# Minibinder design against a Dysgonomonas DUF4468 protein

The target is a DUF4468 domain-containing protein from Dysgonomonas, possibly just one of its domains.

Target sequence: MKKLTILILLVTASIASKSQSDLPYKALSAFSNDTTAFLRYNFKTRADCYKGKKVADVLKDLQLTPKMFISEPSTRVNKYAGICIYVSNTTMLDILQYPGRKTQSIYIYWPDLMDDTEKTKLRRTYDNGGAWIQQYYDFFKNMIVGEVKY

Starting binder: MSEKQKERFDALKRRLKKVAPYYPPEEGEKALQAMEKIANNGELTDEALEKIRKVVNYLKEMVDVKEE

All structures and binding effects here are computed rather than measured, and may be mistaken.

## Helix 3 and its neighbors

The predicted effect of A48->I + M62->F on binding is strongly unfavorable, so the starting binder remains the current lead. Both edits lie on binder helix 3, where A48 rests against target P99 and M62 against target R123 and D127. The larger side chains may crowd these sites, but the variant has no reliable modelled placement in which to check.

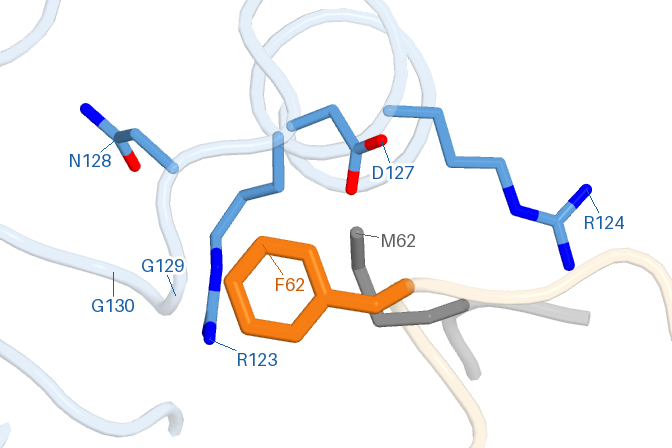
M62->F near target R123 and D127, with the old side chain gray, the new one orange and target residues blue. In every panel, a dashed line is a polar contact in that particular model; the description keeps to bonds found in a majority of the models.

With L44->F + D64->I, the binder is expected to bind far more loosely. The binder's loop residue L44 only grazes target P99, while its D64 forms a salt bridge with target R124. Isoleucine cannot supply that charge pairing, a possible cost, though the new complex is too uncertain to interpret.

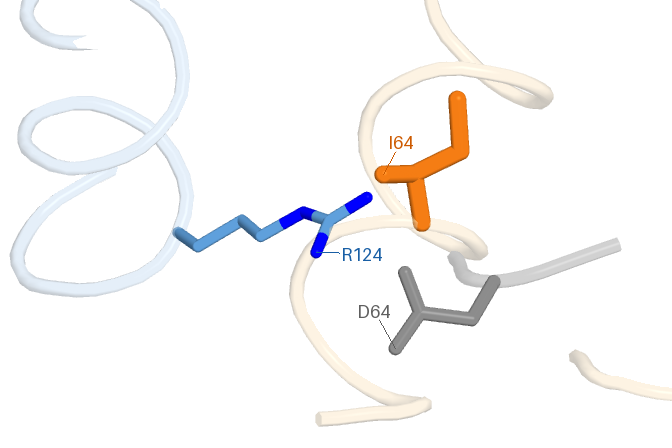
D64->I beside target R124, with the variant laid onto the earlier design's pose.

L16->D + A48->T + K51->R hurts modelled binding badly, and no convincing arrangement emerges. Binder L16, on helix 1, has no consistent target contact, so a charge there might instead disturb the fold. The other edits alter the binder's contact with target P99 and its hydrogen bond to the backbone of target R101.

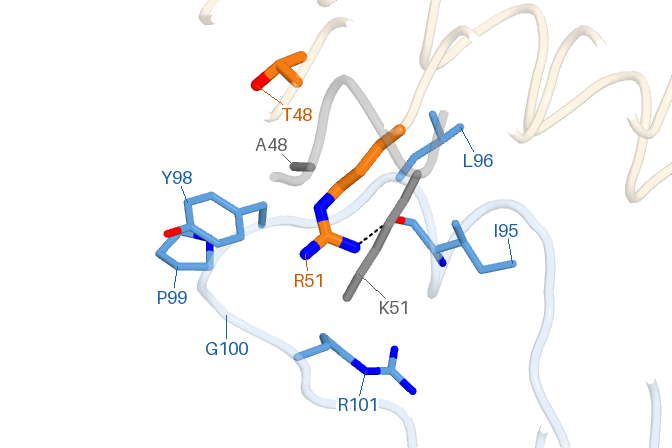
K51->R and A48->T near target P99, G100 and R101.

Introduced into this binder, N57->L + M62->E is a large predicted setback. On helix 3, N57 hardly reaches target P73, while the second edit puts an acid where methionine lies between target R123 and D127. It could attract one and repel the other, but no dependable structure shows which.

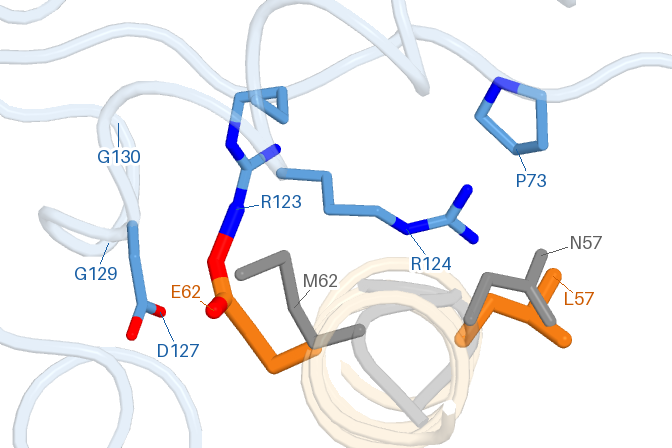
M62->E and N57->L near target P73, R123 and D127.

Computed affinity after A34->D + A48->Y + V63->W stands far below that of the current lead. Binder A34, on helix 2, sits against target L96 and Q97, where a charge is plausibly costly to bury. The other edits add bulky rings by target P99 and at binder position 63, whose backbone hydrogen-bonds to target R124. The placement becomes unreliable, leaving the cause open.

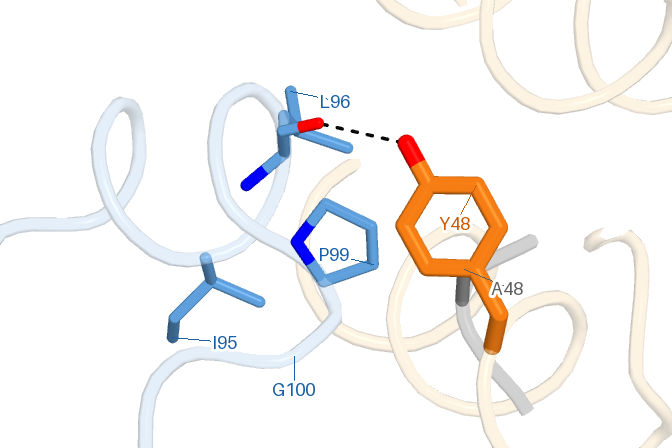
A48->Y near target I95, L96 and P99.

## The target's strands and the patch around L96

The predicted effect of L44->R + K54->R is unfavorable. Binder R44 makes no lasting contact. On helix 3, R54 keeps lysine's salt bridge to target E72 and contact with I70, and trades target P73 for a hydrogen bond to Y107. However, binder Y58 loses its hydrogen bonds to target D127 and G130, and binder E50 nears the like-charged target E72, which may outweigh the gain.

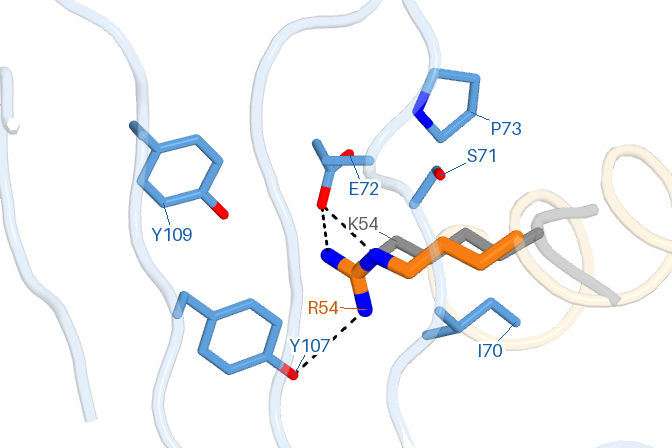
K54->R among target I70, E72 and Y107.

Given K30->N + E61->Q, the binder is predicted to hold the target much more loosely, without a trustworthy placement. Binder K30 lies against target L93, which the shorter asparagine may not reach. Binder E61 hydrogen-bonds to target T120 and pairs with K119. Glutamine would relieve its repulsion from target D116 but also forfeit that salt bridge.

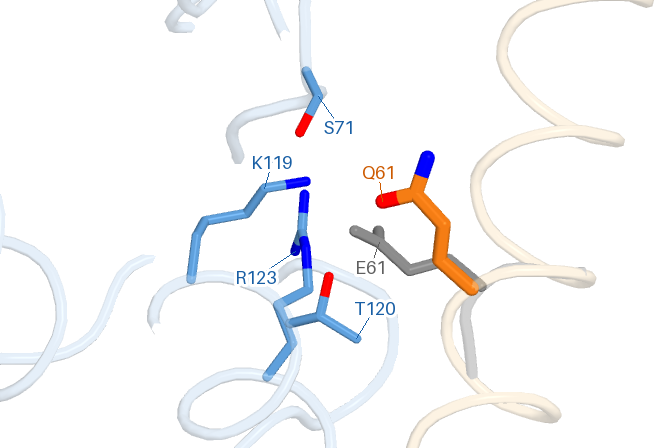
E61->Q near target K119 and T120, with the variant laid onto the earlier design's pose.

K30->R + A34->S + D64->S sharply weakens computed binding. The first two edits change the helix 2 face that meets target L93, L96 and Q97, and the third removes the acid paired with target R124. A hydroxyl may suit the leucine contact poorly, but with the complex unresolved, no single edit can be blamed.

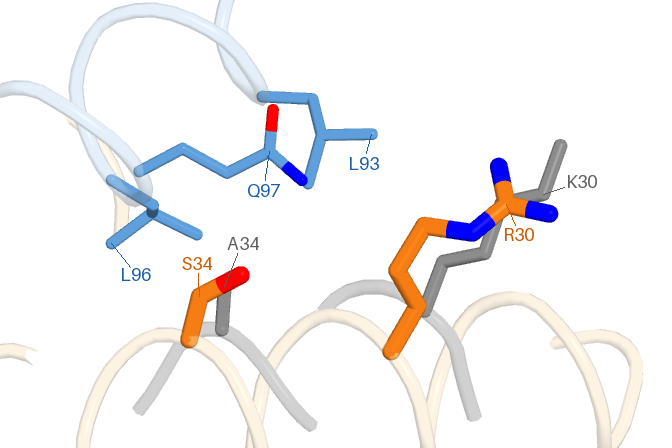
A34->S and K30->R facing target L93, L96 and Q97.

L44->F + K54->I is a major setback for predicted binding. Binder F44 finds no regular partner. Binder I54 touches target I70 and Y86 but gives up the salt bridge to E72, and binder R53 leaves target P73. The new hydrophobic contact apparently does not repay these losses.

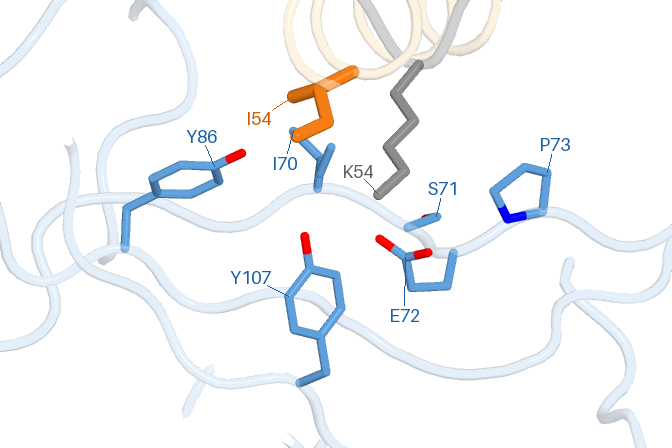
K54->I near target I70, E72 and Y86.

## The surface around target M92

Modelled affinity after A31->L + Y58->F + V63->Y stands about level with that of the current lead, and the edits are not kept. On helix 2, L31 reaches target M92, L93 and L96, which alanine at most brushes. Binder F58 gains target I70 but lacks tyrosine's hydrogen bonds to D127 and G130, and binder Y63 loses the backbone bond to target R124. Added packing and lost polar contacts may cancel.

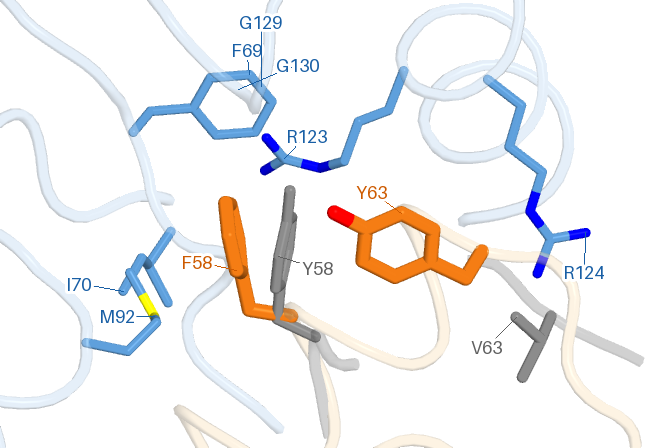
Y58->F and V63->Y near target I70, M92, R123 and R124.

The computed effect of A31->Y + Y58->W is roughly null, leaving the starting binder in place. Binder Y31 also covers target M92, L93 and L96. Binder W58 extends to target F69, I70 and S71 and makes a backbone hydrogen bond with R123, but the tyrosine's bonds disappear. Both larger rings fit, without evident profit.

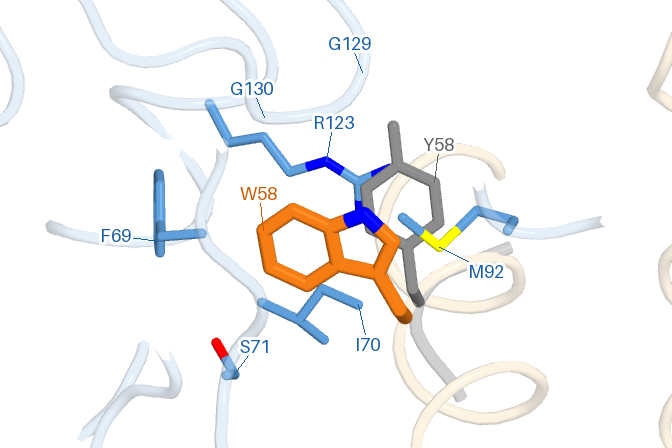
Y58->W near target F69, I70, M92 and R123.

Once A34->G + D64->G is introduced, the binder is expected to bind much more weakly, and its placement is uncertain. The edits strip away the methyl group against target L96 and the salt bridge to target R124. Glycine also tends to destabilize helices, so the fold could suffer too.

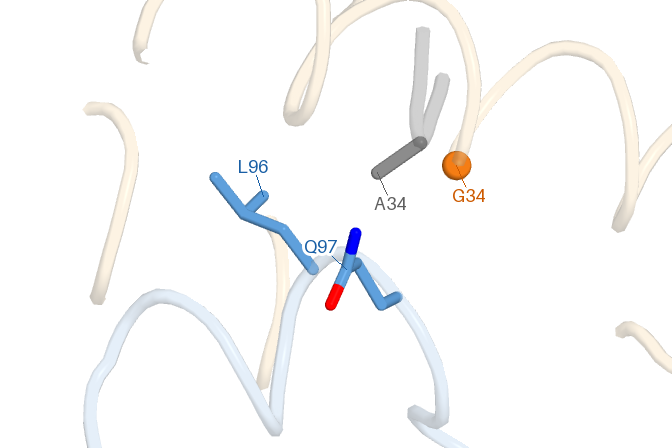
A34->G opposite target L96 and Q97.

K54->L + D64->K helps predicted binding, and this variant becomes the current lead. The binder shifts on the target. Its L54 leaves target E72 to nestle against C84 and Y107, strand residues suited to a nonpolar partner. Its K64 forms a salt bridge with target D116 and hydrogen-bonds to N78, while contacting R124 through the backbone. Binder E50 also gains a hydrogen bond to target Y107. Both original salt bridges are thus dispensable in this arrangement, though the edits' shares cannot be separated.

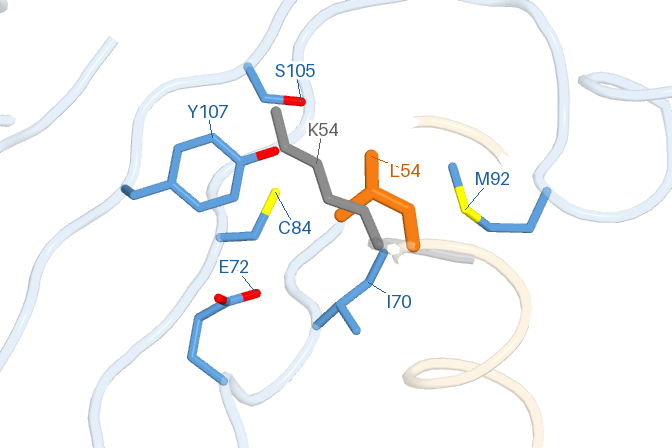
K54->L near target E72, C84 and Y107, with the old binder laid onto the new pose.

Added to this new lead, P21->K + Y58->W is about neutral for modelled binding and is dropped. Binder position 21, on helix 1, has no stable target contact with either residue. After the shift, binder Y58 lies against target M68 and M92. Tryptophan adds target I70 and L93, yet the wider contact brings no clear benefit.

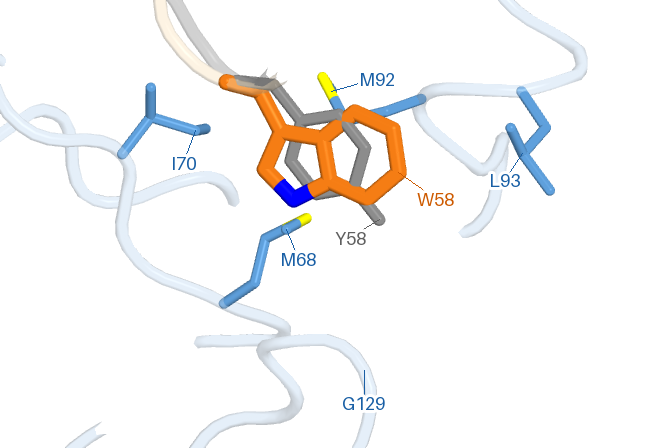
Y58->W among target M68, I70, M92 and L93.

Expected affinity after A31->V + L54->I + E68->R falls far below that of the current lead. Binder V31 and the terminal R68 only skim the target. Binder I54 moves from target C84 and Y107 to Y86, and binder K51 loses a hydrogen bond to the backbone of target P99. Both variants with I54 fare badly, suggesting that branching next to the backbone fits this site less well than leucine's shape.

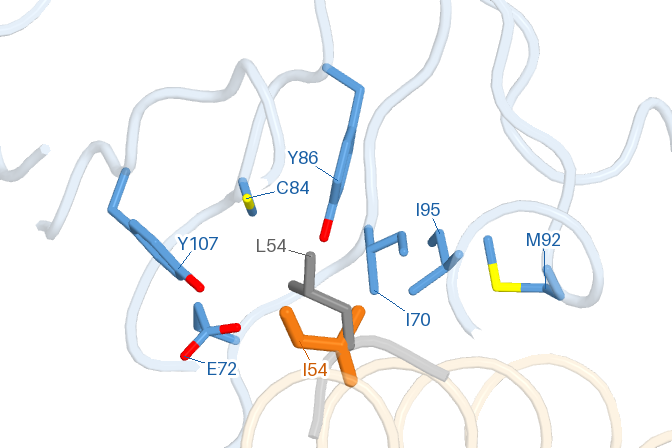
L54->I near target C84, Y86 and Y107.

## The polar edges and the target's P99 loop

The predicted effect of A31->F + E43->L + M62->E is favorable, and all three edits are carried forward. Binder F31 covers target M92 and L93, a natural match for an aromatic ring, while loop residue L43 remains marginal to target P99. Binder E62 keeps methionine's contact with target G129 and adds a salt bridge to R123. M62->E also appeared in a much poorer variant of the starting binder, so its value may depend on the shifted pose or the accompanying edits.

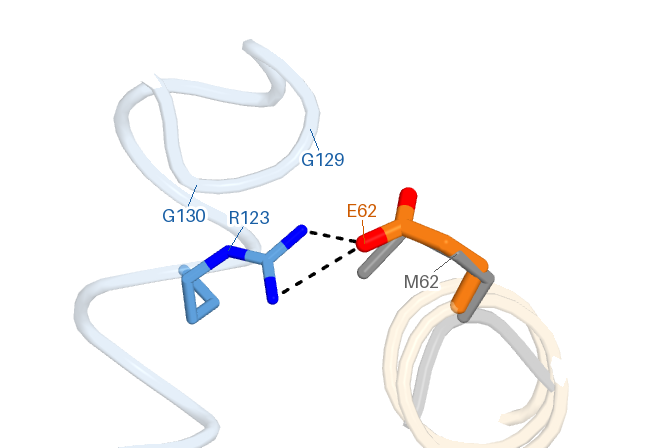
M62->E beside target R123, G129 and G130.

With E50->I + N57->L, the binder is modelled as binding more loosely, and the current lead stays. In that lead, binder E50 hydrogen-bonds to target Y107 and binder N57 to target E72. The nonpolar replacements can form neither bond: I50 scarcely touches the tyrosine, and L57 retains only the contact with target P73. This edge seems to reward specific polar pairing.

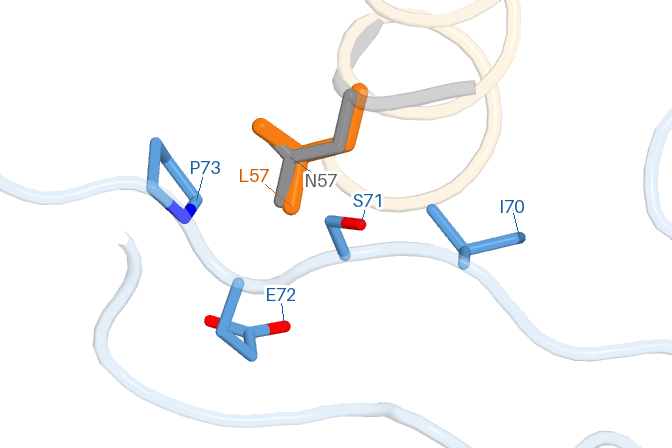
N57->L beside target E72 and P73.

A48->V + Y58->W improves computed binding and gives the new current lead. Binder V48 reaches target P99, which alanine no longer does after the shift. Binder W58 preserves the contacts with target M68, I70 and M92 and adds a hydrogen bond to the G129 backbone. Both earlier variants with W58 were neutral, so the gain may come from valine, the new bond or both. Binder K66 also pairs with target D127, although binder E62 approaches that same acid.

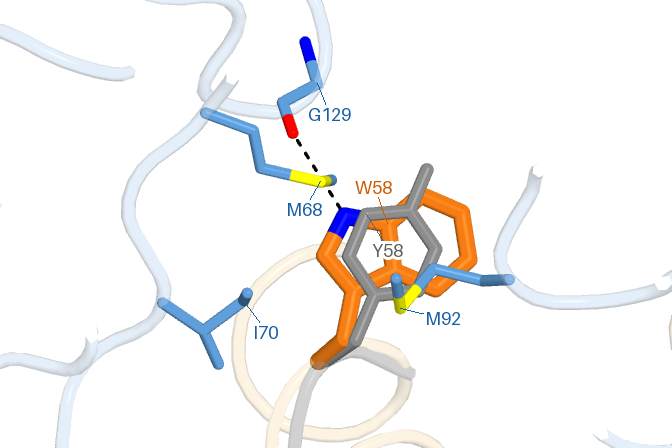
Y58->W near target M68, I70, M92 and G129.

E50->M + N57->Q is a large setback for expected binding and is not adopted. Binder M50 lies against target Y107, which E50 now touches only lightly. Binder Q57 keeps target P73 but loses the hydrogen bond to E72. Binder W58 also leaves target M68, and binder E61 loses a bond to the target's S71 backbone. Asparagine's exact length may matter, though position 50 changes too.

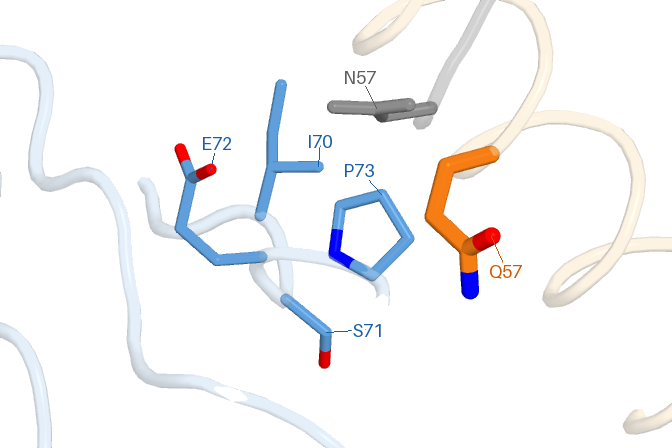
N57->Q near target S71, E72 and P73.

## The assembled interface

The best design carries A31->F + E43->L + A48->V + K54->L + Y58->W + M62->E + D64->K. It is predicted to bind far better than the starting binder, with a confidently modelled interface.

Final binder: MSEKQKERFDALKRRLKKVAPYYPPEEGEKFLQAMEKIANNGLLTDEVLEKIRLVVNWLKEEVKVKEE

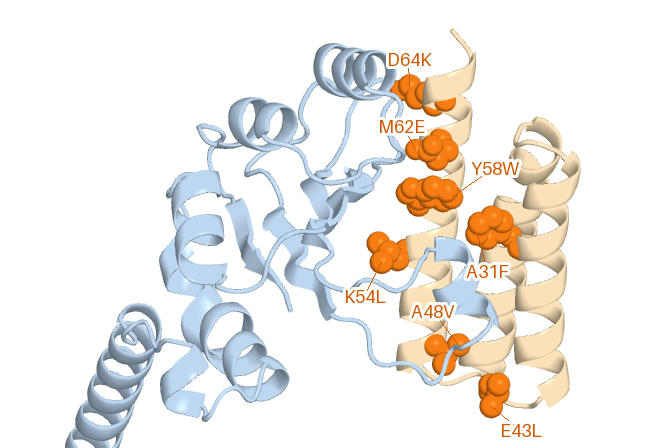
The whole final complex, with the target pale blue, the binder pale orange and side chains that differ from the start as orange spheres.

The predictions favor a hydrophobic center built on binder helices 2 and 3. Binder F31, I38, I52 and V55 cover the patch formed by target M92, L93, I95 and L96. Leucine at binder position 54 meets target I70 and C84, and a large aromatic at 58 spans target M68, I70 and M92. By the target's P99 loop, they favor a modest valine at binder position 48 and a retained K51 for backbone hydrogen bonds.

Around that center, they favor matched polar groups: binder R53 and N57 for target E72, E61 and E62 for the target's basic K119 and R123, K64 for target D116, and K66 for target D127.

They disfavor variants that replace binder A34, put isoleucine at 54, neutralize E61, leave 64 uncharged, or replace E50 and N57 together. Every variant combines edits, so these cautions are inferences about individual positions. Extra bulk or contact alone does not reliably improve predicted binding, and an edit that disappoints in one pose may be useful in another.